Student: The target is the alpha subunit of glycyl-tRNA synthetase from Gammaproteobacteria.

Target sequence: MALTDNPEVNALIDRLCAEGCTVVQEYILALESGTEHPAYAHLDTAGRRLLLAELRAIMAVYESQG

Starting binder: SVEEELRRVLRELQREAKAHGLELAREFAVIAGPLIERVFEEAGLSEEQRRRALREIRRELKKLIKKMPPKISEASMARKIRKVVVEVVERILQ

Structure prediction before any mutation:
């Protein structure tokens, strides 16, 4: 697993994370379902894949039941 | 052991986050621990590599805490911690 160097993807990740974990989870679900959304409408398929991968990696730390 | 050293590092970082005024100081340590362990496991680090990485992560996360906004969201905090940890581990693996 690696960080992306794509500046548009990184800026969006930072903005979504600033909105909170609930918002990040909502975008993960939208990306997984193929749902269009204005926030990532400007990203091509590769950019959306990079976005989803990083958001998933960030949220994975909350998968413990503790 | 590496597990004991990680525990000590996390307690130190939590104290530093609290002293810095982070609202989520406790969550900092709670997030950082599993994230470090997951990245170490995914990268396949040896015990010696884990000790080296942990020393560098300690240093870099202390710097991060000093620059962190006191009211940072939990997701933004997790993102910043993840960037530090992955960057250190990638450097060790090169």
């Amino acid at each position: 697993m690696a960080l992306t160097d794509n500046p548009e993807v990184n800026a969006l990740i930072d903005r979504l994370c600033a909105e909170g974990c609930t918002v990040v989870q909502e975008y993960i679900l939208a990306l997984e379902s193929g749902t269009e959304h204005p926030a990532y409408a400007h990203l091509d398929t590769a950019g959306r894949r990079l976005l989803l991968a990083e958001l998933r990696a960030i949220m994975a730390v909350y998968e413990s039941q503790g | 052991s590496v597990e004991e050293e990680l525990r000590r590092v996390l307690r130190e970082l939590q104290r530093e986050a609290k002293a810095h005024g982070l609202e989520l100081a406790r969550e900092f340590a709670v997030i950082a621990g599993p994230l470090i362990e997951r990245v170490f496991e995914e990268a396949g680090l040896s015990e010696e590599q884990r000790r080296r990485a942990l020393r560098e992560i300690r240093r870099e996360l202390k710097k991060l805490i000093k620059k962190m906004p006191p009211k940072i969201s939990e997701a933004s905090m997790a993102r910043k911690i993840r960037k530090v940890v992955v960057e250190v581990v990638e450097r060790i693996l090169q």

Tutor: Every structure and every effect on binding here comes from computation rather than experiment.

Student: What does Arg79→Asn + Val86→Leu do to the binder?

Tutor: It comes out far behind the start in the prediction, with no reliable binding arrangement. In the starting binder, Arg79 on helix 4 forms salt bridges with target Asp14 and Glu54, hydrogen-bonds to Asn10 and lies against Ile13 and Ile58. Asparagine, short and neutral, probably cannot span those partners, though changing Val86, beside target Met1 and Leu3, may also contribute.

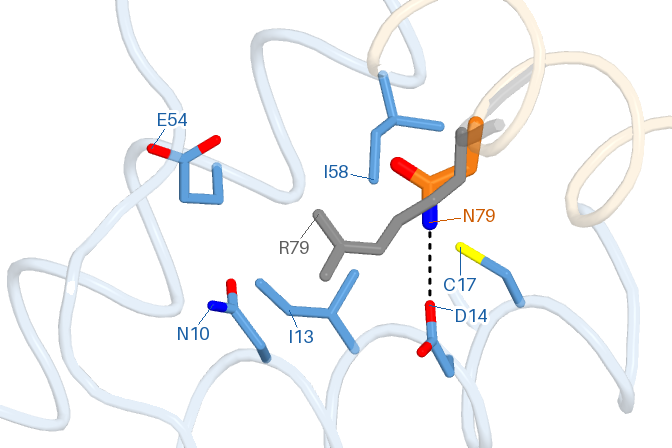
Arg79→Asn near target Asn10, Asp14 and Glu54, with the old side chain gray, the new one orange and target residues blue. Here and below, any dashes link polar atoms that lie close in one sampled model; the text follows the consensus of the predictions, so the two can differ.

Student: What about Ile31→Val + Ser76→Asn + Ala78→Leu?

Tutor: That underperforms the start in silico. Leu78 gains contact with target Ile58, Val61 and Tyr62, but the smaller Val31 on helix 2 loses Tyr62 and only grazes Val61. Asn76 gives up serine's hydrogen bond to the backbone of target Ala18. The added packing apparently fails to offset the losses.

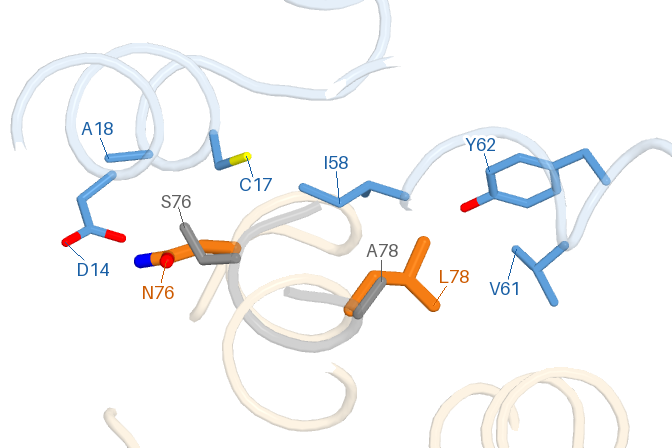
Ser76→Asn + Ala78→Leu with target Cys17, Ala18, Ile58, Val61 and Tyr62.

Student: And Glu42→Asp + Ser76→Ala + Lys83→Glu?

Tutor: It is predicted to be very damaging, and no dependable complex emerges. Alanine lacks the hydroxyl with which Ser76 can bond to the target backbone at Cys17 and Ala18, while Glu83 reverses a charge beside target Leu3. Either could matter more than shortening Glu42, which hardly reaches target Met1.

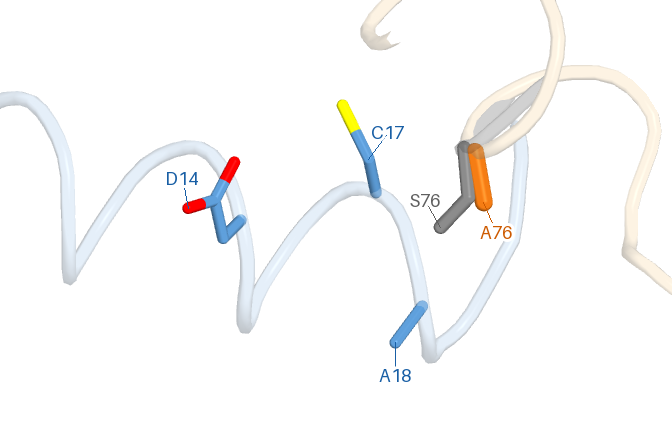
Ser76→Ala with target Asp14, Cys17 and Ala18.

Student: How does Arg79→Lys + Val86→Leu fare?

Tutor: It underperforms heavily in silico, leaving the binder's placement uncertain. Lysine keeps the positive charge but lacks arginine's broad guanidinium group, which can bond to several partners at once. Charge alone may be insufficient, although Leu86 again clouds the comparison.

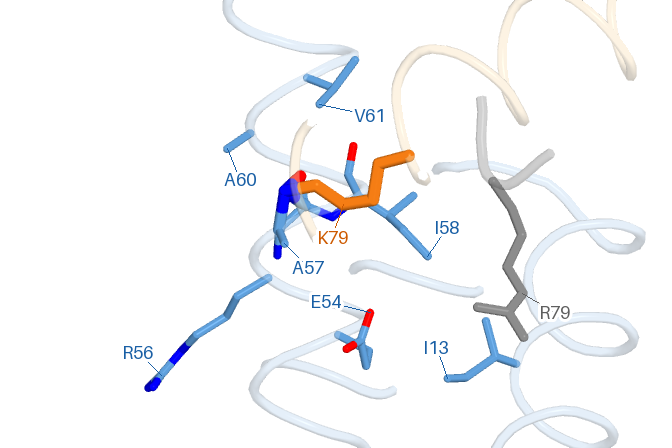
Arg79→Lys with target Ile13, Glu54, Ala57 and Ile58.

Student: What happens with Ser73→Thr + Glu87→Arg?

Tutor: This design outperforms the start in silico and becomes the running best, so both edits carry forward. In the binder's loop, Thr73 keeps the hydrogen bond to the backbone of target Cys17 and adds contact with Ala18, plausibly through its extra methyl group. Arg87 rests against target Leu3 as glutamate does, so the contacts reveal no benefit from that charge reversal.

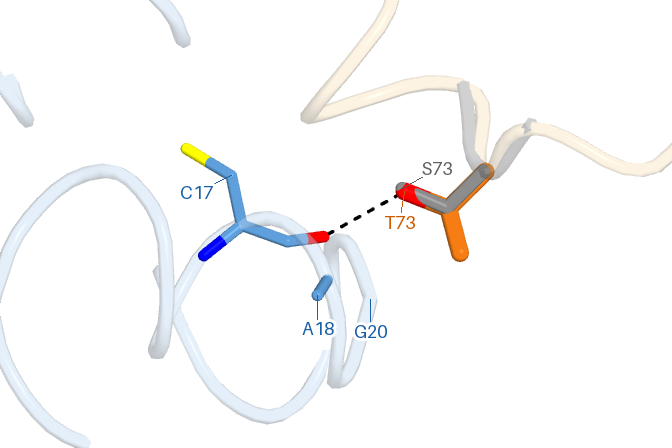
Ser73→Thr with target Cys17, Ala18 and Gly20.

Student: On that background, what about Glu74→Leu + Ala78→Arg?

Tutor: The prediction puts it far behind the running best, without a trustworthy pose. Leucine cannot reproduce Glu74's side-chain hydrogen bond to target Tyr62. Arg78 also brings bulk and charge next to the target's hydrophobic Ile58, a likely mismatch.

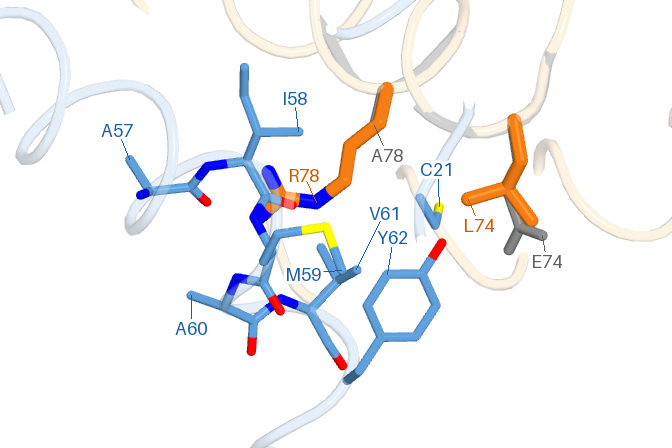
Glu74→Leu + Ala78→Arg, laid onto the earlier design's pose, with target Ile58, Val61 and Tyr62.

Student: And Ala75→Phe + Val86→Ile?

Tutor: It underperforms by a wide margin in silico. Ala75 sits against target Cys17 and Cys21, and phenylalanine also reaches Val24, Ile58, Met59 and Tyr62. Ile86 adds target Met1. Yet binder Ser76 and Arg82 lose their hydrogen bonds to the target backbone at Cys17 and Met1, respectively. The ring may disturb a close fit, so more contact need not mean a better design.

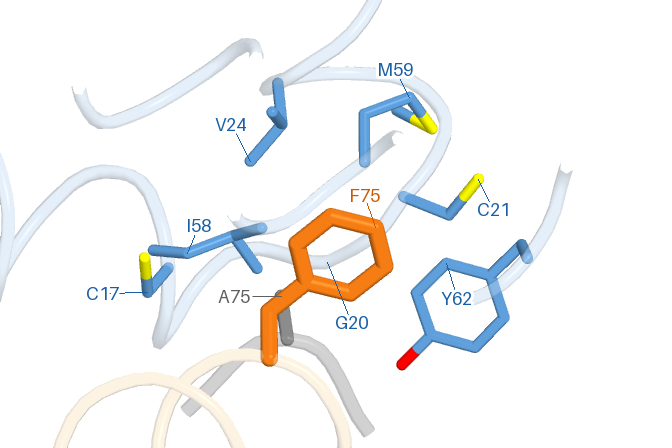
Ala75→Phe with target Cys17, Cys21, Val24, Ile58, Met59 and Tyr62.

Student: What does Ala75→Glu + Glu90→Phe do?

Tutor: The pair is predicted to be severely damaging, with no convincing bound structure. Glutamate would push a charge into the snug site by target Cys17 and Cys21, where shedding water is probably costly. Binder Glu90 only skims target Ala2 and Leu3, and the effect of replacing it is unclear.

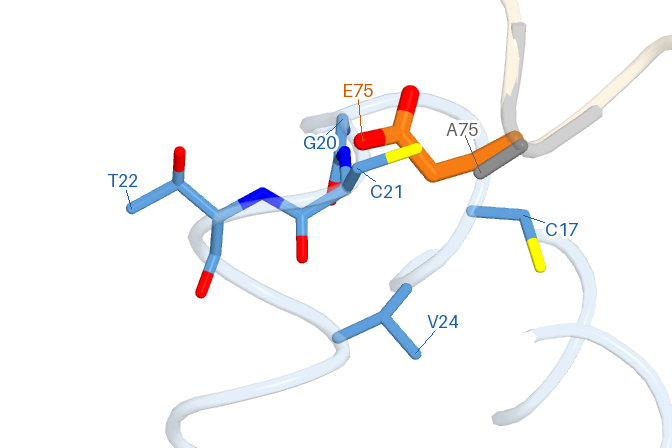
Ala75→Glu, laid onto the earlier design's pose, with target Cys17, Gly20 and Cys21.

Student: How about Arg82→Phe + Leu93→Ile?

Tutor: That comes out far behind in the prediction, and its placement is unresolved. Arg82 on helix 4 forms a salt bridge with target Glu54, touches Ala57 and hydrogen-bonds to the backbone of Met1. A phenyl ring can supply neither polar interaction. Leu93 has no consistent target contact, making position 82 the likelier cause.

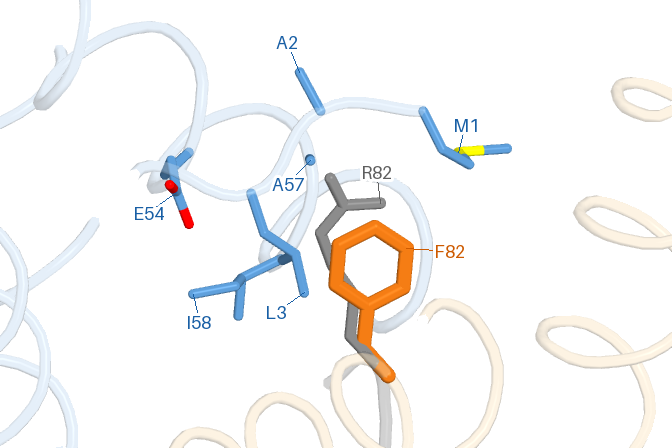
Arg82→Phe with target Met1, Glu54 and Ala57.

Student: And Glu42→Phe + Arg79→Tyr + Val86→Leu?

Tutor: In silico, it greatly underperforms. Tyr79 lies against target Ile13, Asp14, Cys17 and Ile58 and bonds to the backbone of Asn10, but arginine's salt bridges disappear. Binder Lys80 picks up target Asp14, apparently without compensating. Phe42 finds no steady partner, and Leu86 stays on target Leu3.

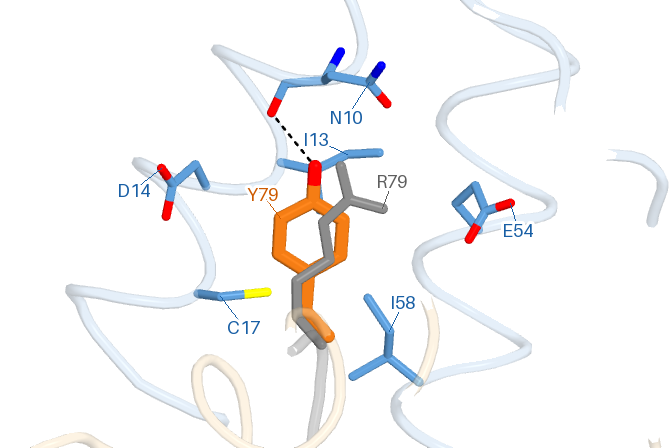
Arg79→Tyr with target Asn10, Ile13, Asp14, Cys17, Glu54 and Ile58.

Student: What about Glu74→Met + Arg79→Pro + Arg87→Gln?

Tutor: These edits are predicted to be highly damaging, and yield no credible complex. Proline removes Arg79's salt bridges and probably distorts helix 4, since it lacks a backbone amide hydrogen. Met74 also forfeits the side-chain bond to target Tyr62. Any effect of Gln87 cannot be separated out.

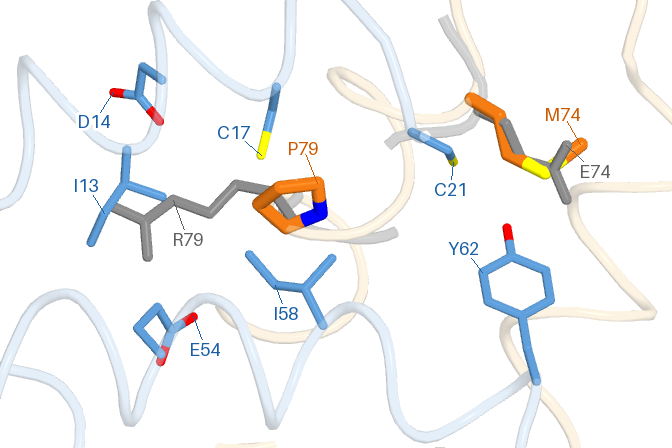
Arg79→Pro + Glu74→Met, laid onto the earlier design's pose, with target Asp14, Glu54 and Tyr62.

Student: How does Pro34→Lys + Glu74→Asp + Ala75→Gly fare?

Tutor: It comes out ahead in the prediction, and all three edits join the running best. Asp74 trades target Tyr62 for packing and a hydrogen bond to the backbone at Cys21. Gly75 only brushes the target, while Lys34 keeps proline's contact with target Val61. Elsewhere, binder Thr73 gains a bond to the backbone of target Ala18, and binder Arg38 a salt bridge with target Glu63. Smaller residues at 74 and 75 may let helix 4 seat better, though no edit is isolated.

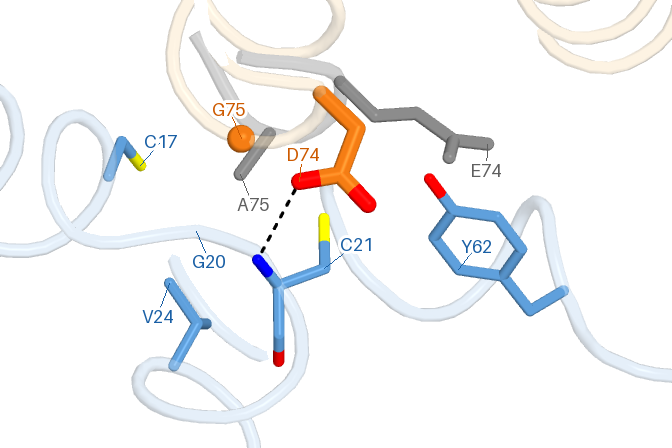
Ala75→Gly + Glu74→Asp with target Cys17, Gly20, Cys21 and Tyr62.

Student: From there, what about Ile31→Phe + Arg82→Gln + Arg87→Asp?

Tutor: It underperforms the new running best in silico. Phe31 makes fuller contact with target Val61 and Tyr62, but Gln82 loses target Glu54 and Met1 and settles against Leu3, which Asp87 leaves. Binder Arg38 loses its salt bridge, while Lys83 gains one with target Asp14. The losses seem to outweigh the gains.

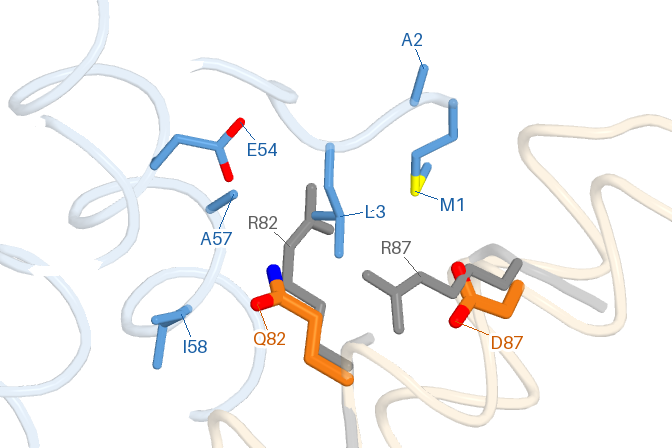
Arg82→Gln + Arg87→Asp with target Met1, Leu3 and Glu54.

Student: And Leu35→Ala + Ser76→Thr?

Tutor: This pair is predicted to be tolerated, finishing about level, so the running best stays. Thr76 retains a hydroxyl and the bonds to the target backbone at Cys17 and Ala18. Ala35 largely lets go of target Val61, perhaps offset by binder Ile31 settling against target Tyr62.

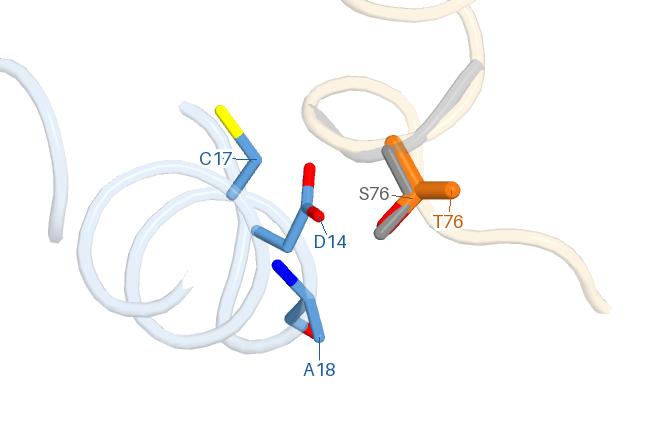
Ser76→Thr with target Asp14, Cys17 and Ala18.

Student: What does Ser76→Val + Arg79→Lys do?

Tutor: It falls far behind in the prediction, with no well-defined binding mode. Valine resembles threonine in shape but has no hydroxyl to offer the target backbone. Lys79 now appears in another losing design, this time without Leu86, which strengthens the suspicion that it cannot replace arginine.

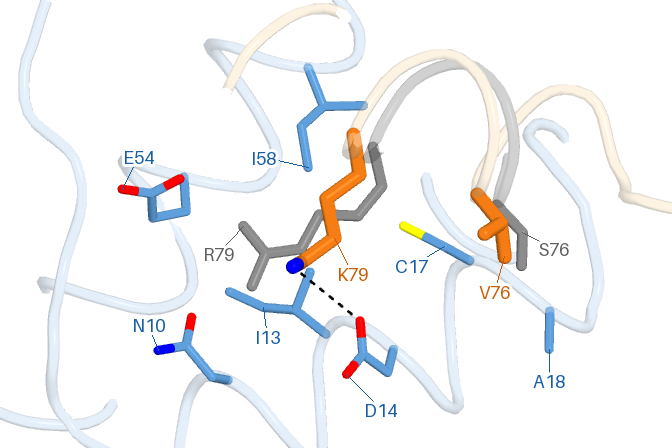
Arg79→Lys + Ser76→Val with target Asp14, Cys17, Ala18 and Glu54.

Student: How about Arg38→Leu + Arg79→Asn?

Tutor: That underperforms sharply in silico. Leu38 still touches target Ala60 but cannot pair with Glu63. Asn79 hydrogen-bonds to target Asp14 and contacts Cys17 and Ile58, but misses Asn10, Ile13 and Glu54. Losing salt bridges on both binder helices is a plausible cause, despite a new one between binder Lys83 and target Asp14.

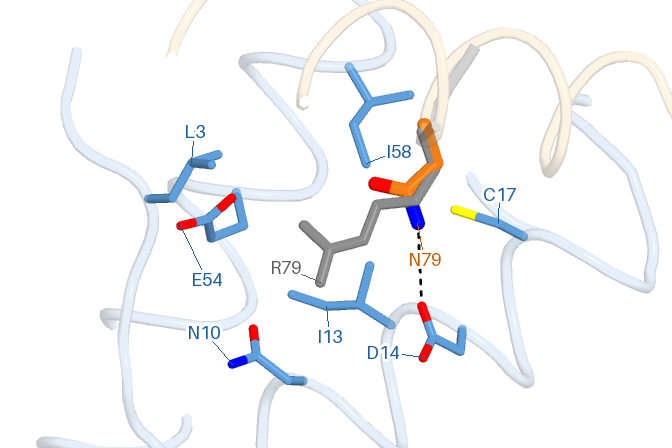
Arg79→Asn with target Asp14, Cys17, Glu54 and Ile58.

Student: And Arg38→Ser + Glu42→Val + Asp74→Ile?

Tutor: The combination is predicted to be very damaging, and the binder shifts. Ile74 meets target Val61 instead of Cys21, Ser38 moves to target Ala53, and Val42 touches target Met1 and Arg49. Binder Thr73 loses its bond to target Cys17. The replaced polar residues may help keep the two proteins aligned.

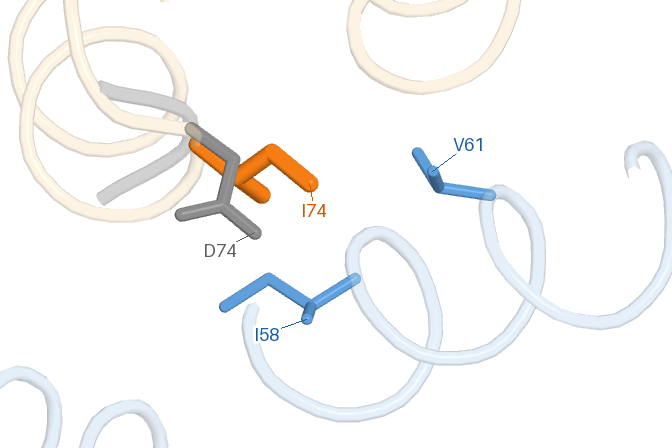
Asp74→Ile, with the old binder laid onto the new pose, near target Ile58 and Val61.

Student: What happens with Arg38→Ile + Arg79→Trp?

Tutor: It comes out behind in the prediction. Trp79 spreads across target Leu3, Ile13, Cys17, Glu54 and Ile58 and hydrogen-bonds to Asp14, while Ile38 keeps target Ala60. Neither forms salt bridges. Tryptophan's broad surface and ring NH may partly stand in for arginine, which could explain a milder setback than in the other designs altering position 79.

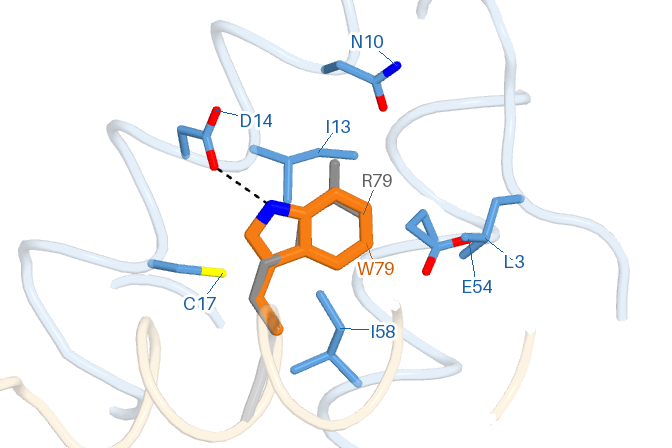
Arg79→Trp with target Leu3, Ile13, Asp14, Cys17, Glu54 and Ile58.

Student: Which design is best overall?

Tutor: The one carrying Pro34→Lys + Ser73→Thr + Glu74→Asp + Ala75→Gly + Glu87→Arg. It far outperforms the start in silico, and its interface is modelled with confidence.

Its sequence is: SVEEELRRVLRELQREAKAHGLELAREFAVIAGKLIERVFEEAGLSEEQRRRALREIRRELKKLIKKMPPKITDGSMARKIRKVVVRVVERILQ

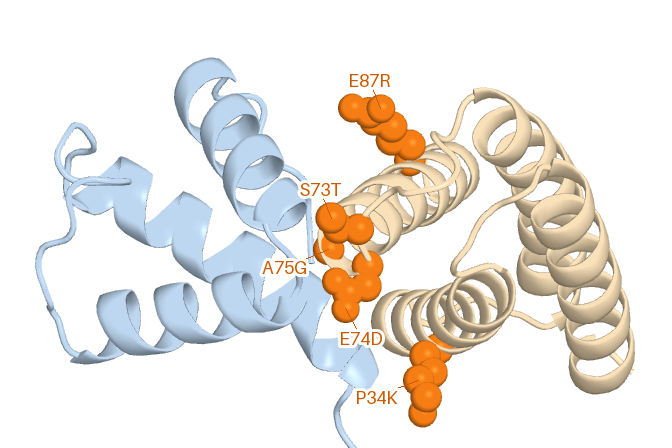
The final complex, with the target pale blue, the binder pale orange and side chains that differ from the start as orange spheres.

Student: So what does this target want from a binder?

Tutor: Since the edits come in groups, each position's role is an inference. The predictions favor arginines at binder positions 79 and 82, where long side chains cover the patch around target Ile58 and reach its acids: Asp14 and Glu54 for Arg79, Glu54 for Arg82.

Against the target backbone from Cys17 to Cys21, they favor compact hydrogen-bonding residues in the binder: Thr73, Asp74, and serine or threonine at 76, with a tiny residue, glycine in the best design, at 75. On the flanks, binder Arg38 pairs with target Glu63, positions 34 and 35 cover target Val61 with some latitude, and Lys83, Val86 and Arg87 offer hydrocarbon surface to target Leu3.

The predictions disfavor bulk or charge at 75 and 78, hydrophobic replacements at 74, removing the hydroxyl at 76, and trading the arginines' salt bridges for extra packing.